# Reading a binder interface on a fungal zinc finger protein

The surface covered by the binder is made of helices and adjoining loops, with a mixture of nonpolar, polar and charged side chains. It belongs to a zinc finger FPG/IleRS-type domain-containing protein from Suillineae, and the sequence used may be just one domain of that protein.

Target: MANLLKMRSIVLSLLEKARCDKHLKNSLEAEIDIILPNDISTQPYFLQLIEREETFLKTLFIVSDANITAKGSLGTRSFAWSYISTMTIPDTDSDSELAICVRPSSLSKCPRCWTHTREEERNLCGRCEGIIRRAD

Starting design: SILKKLIKYAKELLEEIEEAKEALPEDDDDDDDEAMLEAMAERAEELIRRLERRAESGDEDEEAIEILMLIAFALAEQFEMFKEYLRRRRR

Here is the predicted structure of the unmutated complex.
């Protein structure tokens, strides 16, 4: 439990930096990447916890999306701005660290769900479009 | 039980968020204010659904309850910070 609060504190600090630098108006304009190191031989409980609750991390941080990725999986994506910090992974025999990256959402705000998940030329994000089509 | 207390807490939080939406001035020209409050309300509703599902099934896994409690407190903190932002901006 304390480790989730520590992660939240780091995320909120990075969001505040982005707000102070005028890159953000509100946190829904941001996405979070939690970047795991590649060399963990066992899965610590804290990592199992955040992977199990991955879909609710965006609620914990009040952002448009939160992603858990492996270090080599991000490729070479470039963002207009980003803020990065690290956190020691608890319950390991080593000083392994994960990285926490706060960066701009890659999609436009959806007028129905108010997240930045809409492609520029669409009226709604893909999830909301699917829901509406099924209602027909 | 702890689940019933959390459900009451989350429902009271949702009511406060809805009241804040109603209290927005009609001349508020920042569309993000209502959008932010609506996003918080939606997240509170999802939290309530999860809590009620666990209460109905009798699932009292302490770890799962602690996570849901953390989410509830995080949402409440964000709502309080947003209310303070609105007060300062209106001055």
């Amino acid at each position: 439990m304390a480790n989730l609060l520590k992660m939240r504190s780091i995320v909120l600090s990075l969001l505040e930096k982005a707000r102070c630098d005028k890159h953000l108006k509100n946190s829904l304009e941001a996405e979070i990447d939690i970047i795991l190191p590649n060399d963990i031989s066992t899965q610590p409980y804290f990592l199992q916890l955040i992977e199990r609750e991955e879909t609710f991390l965006k609620t914990l941080f009040i952002v448009s999306d939160a992603n858990i990725t492996a270090k080599g999986s991000l490729g070479t994506r470039s963002f207009a701005w980003s803020y990065i910090s690290t956190m020691t992974i608890p319950d390991t025999d080593s000083d392994s660290e994960l990285a926490i990256c706060v960066r701009p959402s890659s999609l436009s705000k959806c007028p129905r769900c108010w997240t930045h998940t809409r492609e520029e030329e669409r009226n709604l994000c893909g999830r909301c479009e699917g829901i509406i089509r099924r209602a027909d | 039980s702890i689940l019933k207390k959390l459900i009451k807490y989350a429902k009271e939080l949702l009511e406060e968020i809805e009241e804040a939406k109603e209290a927005l001035p009609e001349d508020d020209d920042d569309d993000d204010d209502e959008a932010m409050l609506e996003a918080m309300a939606e997240r509170a509703e999802e939290l309530i659904r999860r809590l009620e599902r666990r209460a109905e099934s009798g699932d009292e896994d302490e770890e799962a309850i602690e996570i849901l409690m953390l989410i509830a407190f995080a949402l409440a903190e964000q709502f309080e910070m947003f209310k303070e932002y609105l007060r300062r901006r209106r001055r």

The binder is a helical miniprotein of 91 residues, initially without a reliable predicted position on the target. All structures and effects here come from computation rather than experiment. Each round makes substitutions in the running best, the top design so far, and is compared with it.

## Round 1: serine in place of Leu70

With Ser70 in place, the binder is predicted to underperform the running best, still the starting design. The substitution puts a small hydroxyl side chain on helix 3. Neither version docks convincingly, so contacts cannot explain the difference.

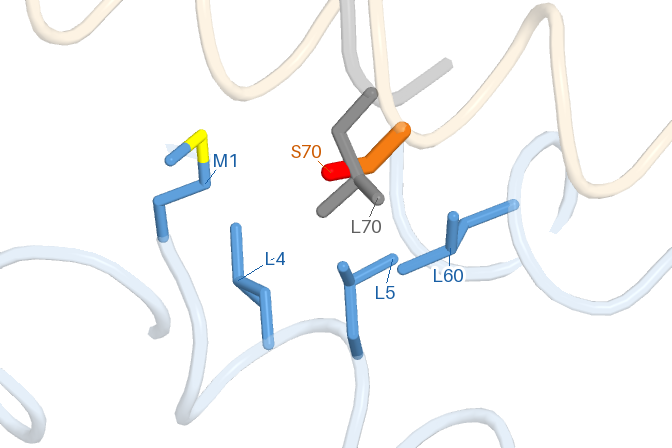
Serine in place of Leu70 with target Met1, Leu4, Leu5 and Leu60; close-ups show old side chains in gray, new ones in orange and target residues in blue. Dashes in these pictures mark polar contacts in a single prediction; the text counts only contacts that most of the models share.

## Round 2: lysine in place of Asp32, methionine in place of Arg43, threonine in place of Gln78

In this model, the trio appears to leave the binder worse at binding. Its placement remains uncertain, and the starting design stays.

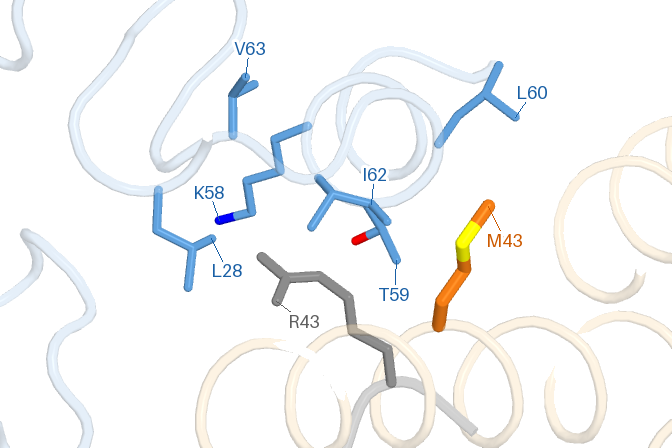
Methionine in place of Arg43, with target Leu28, Thr59, Leu60 and Ile62.

## Round 3: arginine in place of Asp32, methionine in place of Arg43, serine in place of Leu70

The binder bearing these substitutions is predicted to outperform the running best and replaces it. A defined interface appears. On helix 2, Arg32 touches target Leu107, and Met43 lies against target Leu28, Thr59 and Ile62, a largely nonpolar patch that plausibly suits methionine better than charged arginine. The backbone of Ser70 hydrogen-bonds to target Arg8. Met43 and Ser70 each featured in an earlier loss, so context evidently matters.

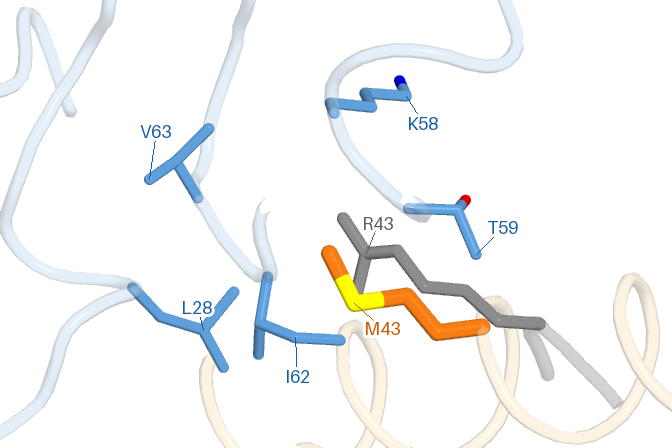
Methionine in place of Arg43, with target Leu28, Thr59 and Ile62.

## Round 4: arginine in place of Glu46, histidine in place of Asp61

The predicted effect on binding is strongly detrimental, and the pair is dropped. Binder Glu46 rests on target Phe56, while Asp61, in a binder loop, has no lasting contact. With both acids replaced, the docking becomes unreliable, though neither change can be singled out.

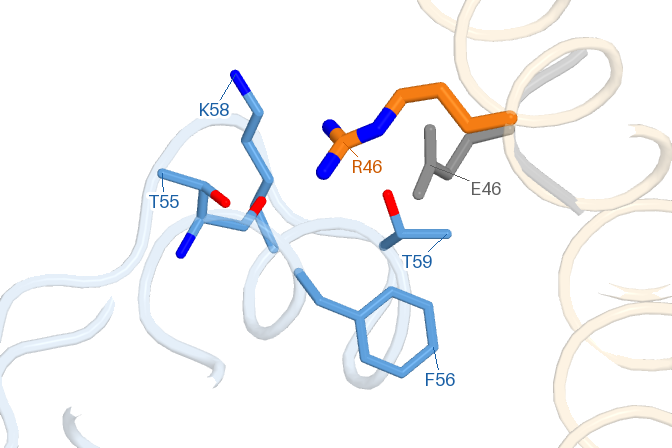
Arginine in place of Glu46, overlaid on the earlier pose, with target Thr55, Phe56, Lys58 and Thr59.

## Round 5: serine in place of Glu42

This substitution sharply reduces predicted affinity and is discarded. Glu42 on helix 2 has no consistent target partner, yet the serine variant loses its defined placement. The contacts do not explain this.

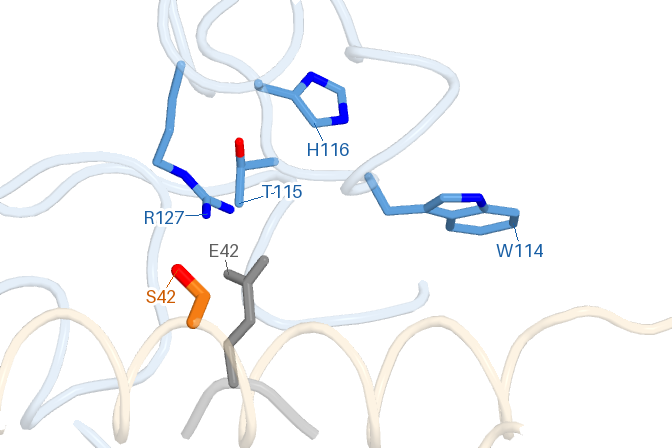
Serine in place of Glu42, with target Trp114, Thr115, His116 and Arg127.

## Round 6: tyrosine in place of Glu34, glutamine in place of Glu38, glycine in place of Arg50

With these in place, the binder is predicted to fall far short of the running best, and it no longer docks reliably. Of the original helix 2 residues changed, only Arg50 steadily engages the target, forming a salt bridge with its Glu53 and leaning on its Phe56. Glycine can do neither and tends to destabilize helices, making it the likeliest culprit.

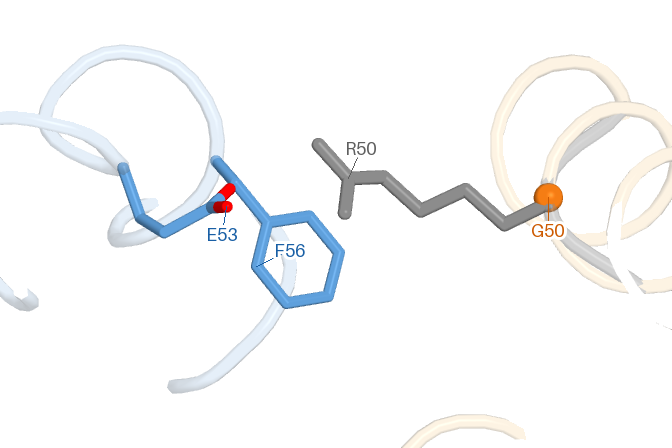
Glycine in place of Arg50, overlaid on the earlier pose, with target Glu53 and Phe56.

## Round 7: lysine in place of Arg32, glutamine in place of Ala39, aspartate in place of Ala74

In this model, the set appears to improve binding, and it is carried forward. The binder shifts on the target, and Lys32 gives up the contact with target Leu107. Where Ala39 had no regular partner, Gln39 reaches target Leu28 and Ser64 and hydrogen-bonds to the Ser64 backbone. Ala74 only grazed target Arg8 and Ile62, whereas Asp74 forms a salt bridge with that arginine. Either new polar link could contribute.

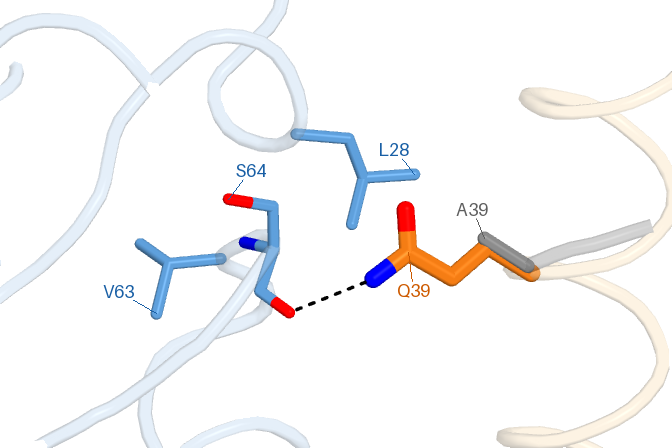
Glutamine in place of Ala39, with target Leu28, Val63 and Ser64.

## Round 8: leucine in place of Glu63, glutamine in place of Ile71, methionine in place of Gln78

The binder bearing these helix 3 changes is predicted to do far worse than the running best, and its placement becomes uncertain. Beforehand, Glu63 touches target Met1, Gln78 hydrogen-bonds with target Asn26 and Ser27, and Ile71 nestles against target Phe56, Thr59, Leu60 and Ile62. A polar amide on that greasy patch is a plausible, though unisolated, cause.

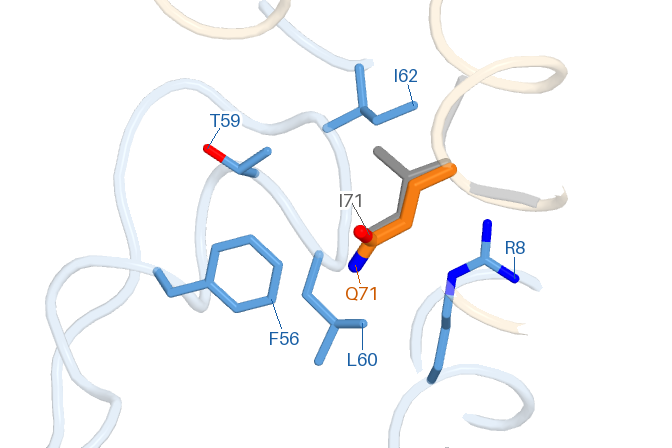
Glutamine in place of Ile71, overlaid on the earlier pose, with target Phe56, Thr59, Leu60 and Ile62.

## Round 9: methionine in place of Ile71

The predicted effect is strongly detrimental, so Ile71 stays. Methionine keeps target Phe56, Thr59 and Leu60 but loses Ile62, and new contacts from binder Gln78 to target Ser27 and Ile62 do not compensate. Both side chains are nonpolar, which suggests that isoleucine's compact, branched shape matters.

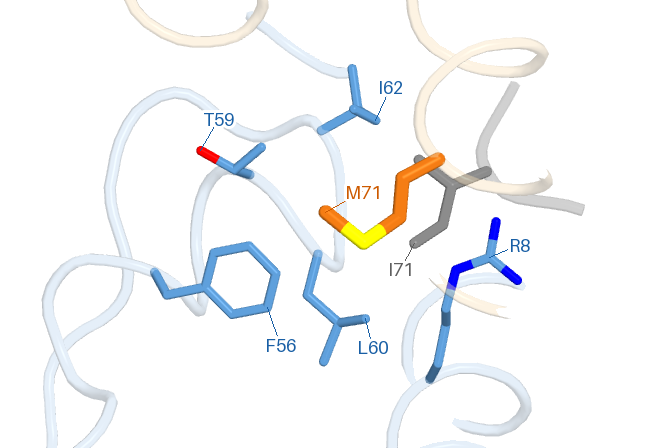
Methionine in place of Ile71, with target Phe56, Thr59, Leu60 and Ile62.

## Round 10: serine in place of Gln39, valine in place of Arg50

These substitutions greatly reduce predicted affinity and are set aside. Ser39 merely brushes target Leu28 and loses the hydrogen bond to Ser64. Val50 still meets target Phe56 but cannot pair with Glu53. The missing polar links probably outweigh added packing by binder Met43 and Gln78.

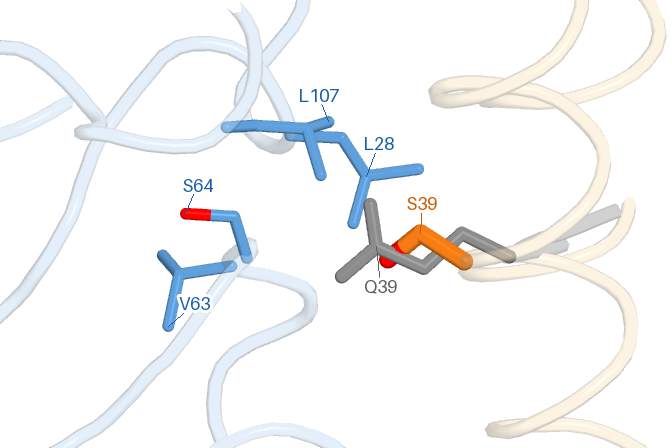
Serine in place of Gln39, with target Leu28, Val63 and Ser64.

## Round 11: asparagine in place of Glu63, aspartate in place of Ser70, tyrosine in place of Phe82

With these in place, the binder is predicted to roughly match the running best, which stays. Asn63 keeps the contact with target Met1, and Tyr82, like phenylalanine, only skims target Asn26. Asp70 turns a faint contact with target Arg8 into a salt bridge, perhaps adding little because binder Asp74 already pairs with it.

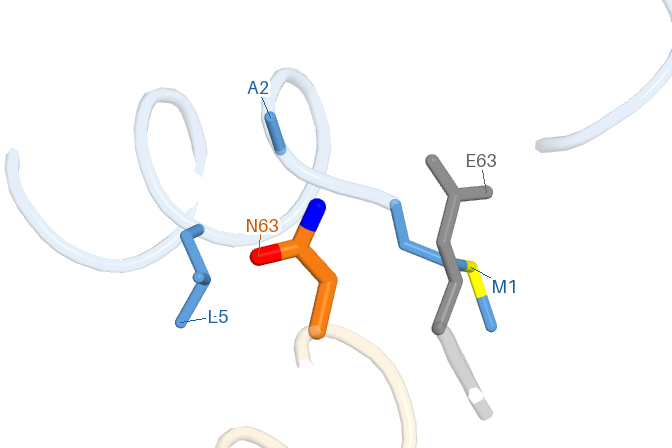
Asparagine in place of Glu63, with target Met1, Ala2 and Leu5.

## Round 12: aspartate in place of Tyr85

In this model, Asp85 appears to make the binder better at binding, and it is kept. The tyrosine on helix 3 had no stable partner, whereas aspartate forms a salt bridge with Lys25 in a target loop. Binder Gln78 also gains contacts with target Ser27 and Ile62, but those appeared in the round 9 loss too, so the charge pair is the likelier explanation.

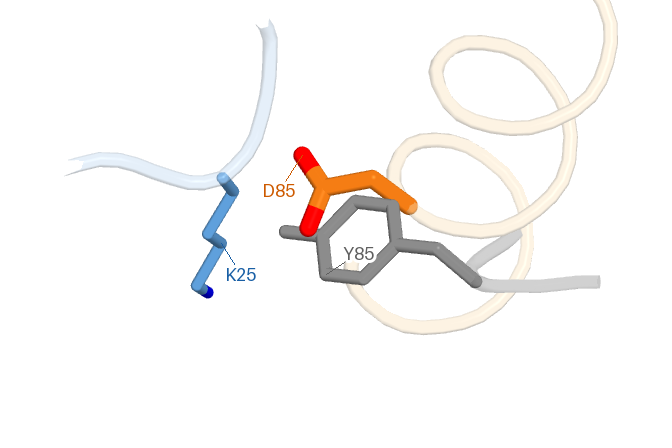
Aspartate in place of Tyr85, with target Lys25.

## Round 13: isoleucine in place of Glu34, asparagine in place of Gln78

The binder bearing this pair is predicted to perform like the running best and is not adopted. Binder position 34 stays out of steady contact. The shorter Asn78 retains hydrogen bonds with target Asn26 and Ser27 and still touches Ile62, giving up packing on Asn26 and a bond to the Ser27 backbone at little apparent cost.

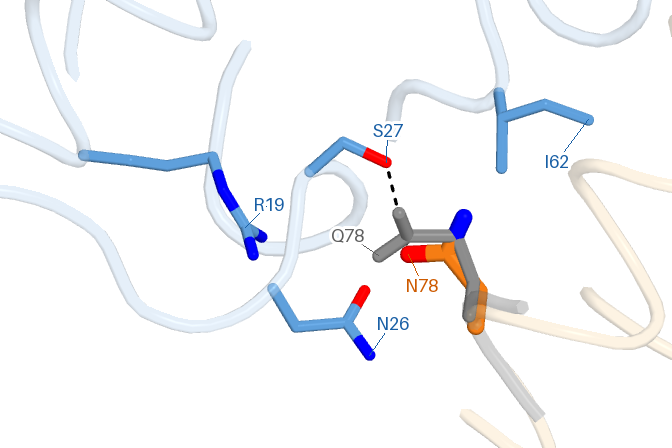
Asparagine in place of Gln78, with target Asn26, Ser27 and Ile62.

## Round 14: tyrosine in place of Glu63

The predicted effect is about neutral, so Glu63 remains. The aromatic ring extends the contact from target Met1 to Ala2 and Leu5, a reminder that covering more surface need not improve a design.

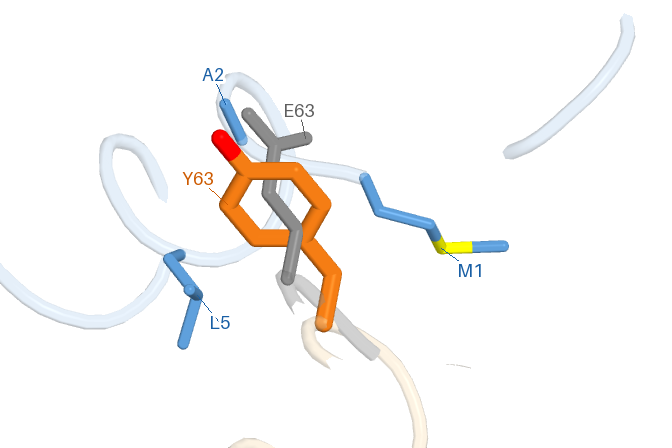
Tyrosine in place of Glu63, with target Met1, Ala2 and Leu5.

## Round 15: glutamine in place of Glu46, glutamate in place of Arg50

These substitutions cut predicted affinity steeply and are dropped. Gln46 stays on target Phe56 and adds hydrogen bonds to Thr59 and the Thr55 backbone, while binder Glu42 pairs with target Lys58. However, Glu50 loses arginine's hold on target Glu53 and Phe56, possibly repelled by the like charge. Binder Gln39 and Gln78 also shed contacts.

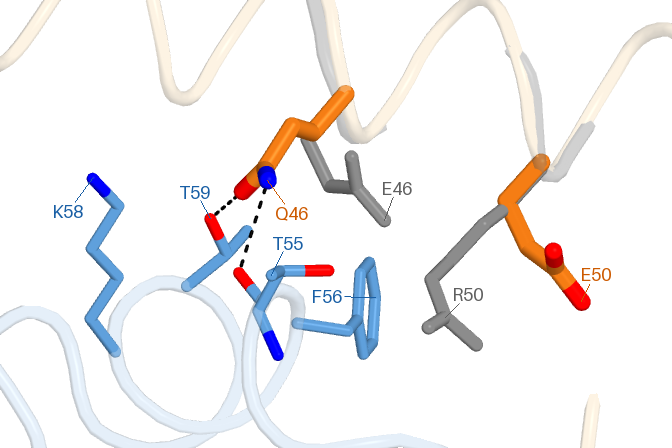
Glutamine in place of Glu46 and glutamate in place of Arg50, the old binder overlaid on the new pose, with target Thr55, Phe56, Lys58 and Thr59.

## Round 16: tryptophan in place of Arg50, glutamine in place of Phe82

With these in place, the binder is predicted to badly underperform the running best. Trp50 lies against target Glu53 and Phe56 but offers no salt bridge, suggesting that bulk cannot stand in for charge. Gln82 remains marginal beside target Asn26, and binder Gln78 stops packing on that residue.

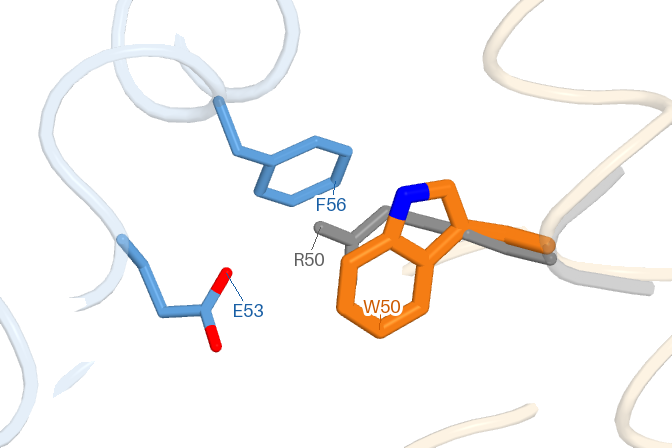
Tryptophan in place of Arg50, with target Glu53 and Phe56.

## Round 17: methionine in place of Ile67, leucine in place of Gln78

In this model, the pair appears to strengthen binding, and it joins the running best. Met67 keeps isoleucine's contacts with target Met1 and Leu5 and reaches on to Phe56 and Leu60. Leu78 trades glutamine's hydrogen bonds and Ile62 contact for packing on target Asn26 and Leu28.

Elsewhere, binder Met36 meets target Glu29, binder Leu47 meets target Thr59, and binder Ser70 hydrogen-bonds to target Arg8, while binder Ile71 leaves target Phe56. Better nonpolar coverage may explain the gain, but the credit cannot be divided.

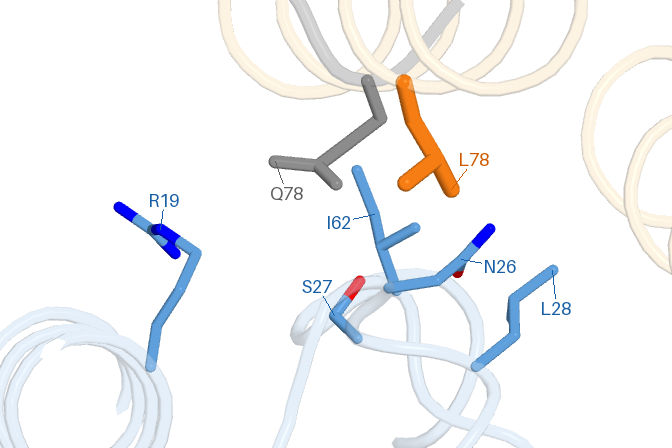
Leucine in place of Gln78, with target Asn26, Ser27, Leu28 and Ile62.

## Round 18: alanine in place of Ser70, aspartate in place of Ile71

The binder bearing these changes is predicted to trail the running best by a wide margin, with no dependable docking. Alanine lacks the hydroxyl that bonds to target Arg8. Aspartate brings a charge to where Ile71 meets target Thr59, Leu60 and Ile62, and burying it there is probably costly.

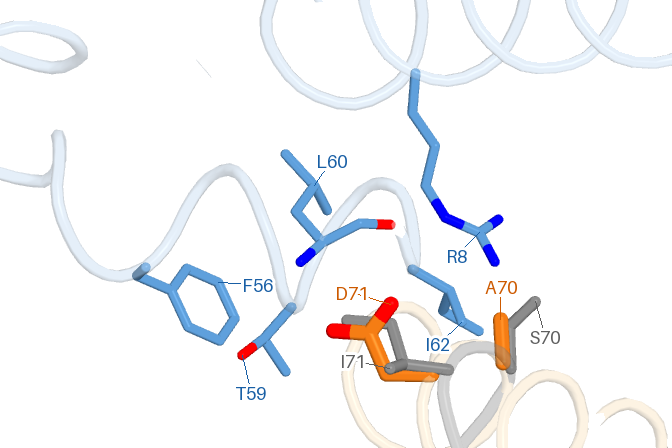
Alanine in place of Ser70 and aspartate in place of Ile71, overlaid on the earlier pose, with target Arg8, Thr59, Leu60 and Ile62.

## Round 19: aspartate in place of Leu75, lysine in place of Leu78, isoleucine in place of Phe82

The predicted effect is strongly detrimental, and the defined placement disappears. Binder Leu75 covers target Ile62, binder Leu78 covers target Asn26 and Leu28, and binder Phe82 hardly reaches the target. Charging both leucine positions likely spoils the nonpolar packing.

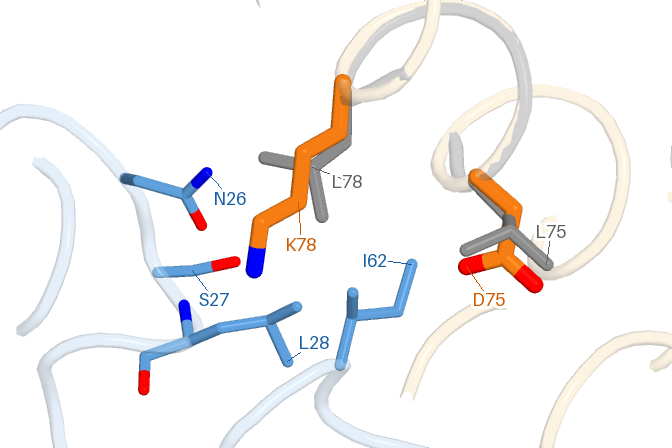
Aspartate in place of Leu75 and lysine in place of Leu78, overlaid on the earlier pose, with target Asn26, Leu28 and Ile62.

## The final design and what the target wants

The overall best comes from round 17. It is predicted to bind far better than the start, through a confidently modelled interface, and carries Lys32, Gln39, Met43, Met67, Ser70, Asp74, Leu78 and Asp85.

Final design: SILKKLIKYAKELLEEIEEAKEALPEDDDDDKDEAMLEQMAEMAEELIRRLERRAESGDEDEEAIEMLMSIAFDLAELFEMFKEDLRRRRR

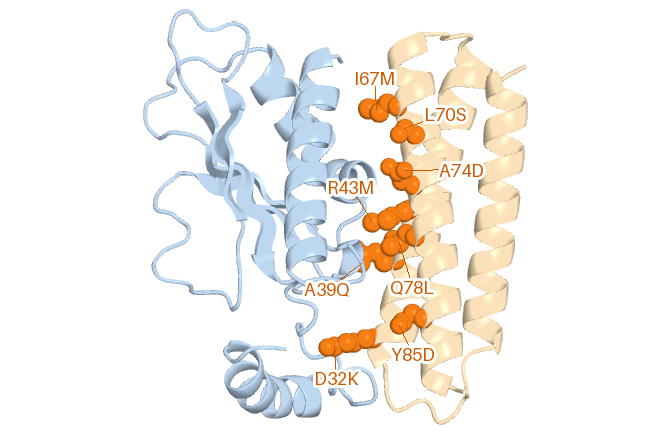
The final complex, with the target pale blue, the binder pale orange and side chains that differ from the start as orange spheres.

The predictions favor a nonpolar center on binder helices 2 and 3. Binder Met36, Met40, Met43 and Leu78 gather around target Leu28, while binder Leu47, Met67, Ile71 and Leu75 together cover target Leu5, Phe56, Thr59, Leu60 and Ile62. Binder position 71 looks especially particular, preferring isoleucine even to methionine.

Around that center, they favor matched polar partners: binder Arg50 for target Glu53, binder Asp74 and Ser70 for target Arg8, binder Asp85 for target Lys25, and binder Gln39 for the target's Ser64 backbone. Binder position 63 appears tolerant.

The models argue against charges at binder positions 71, 75 and 78, and against replacing Arg50, although these were tested only in combinations. Binder Glu42 is also best left alone, even without a steady contact to explain why.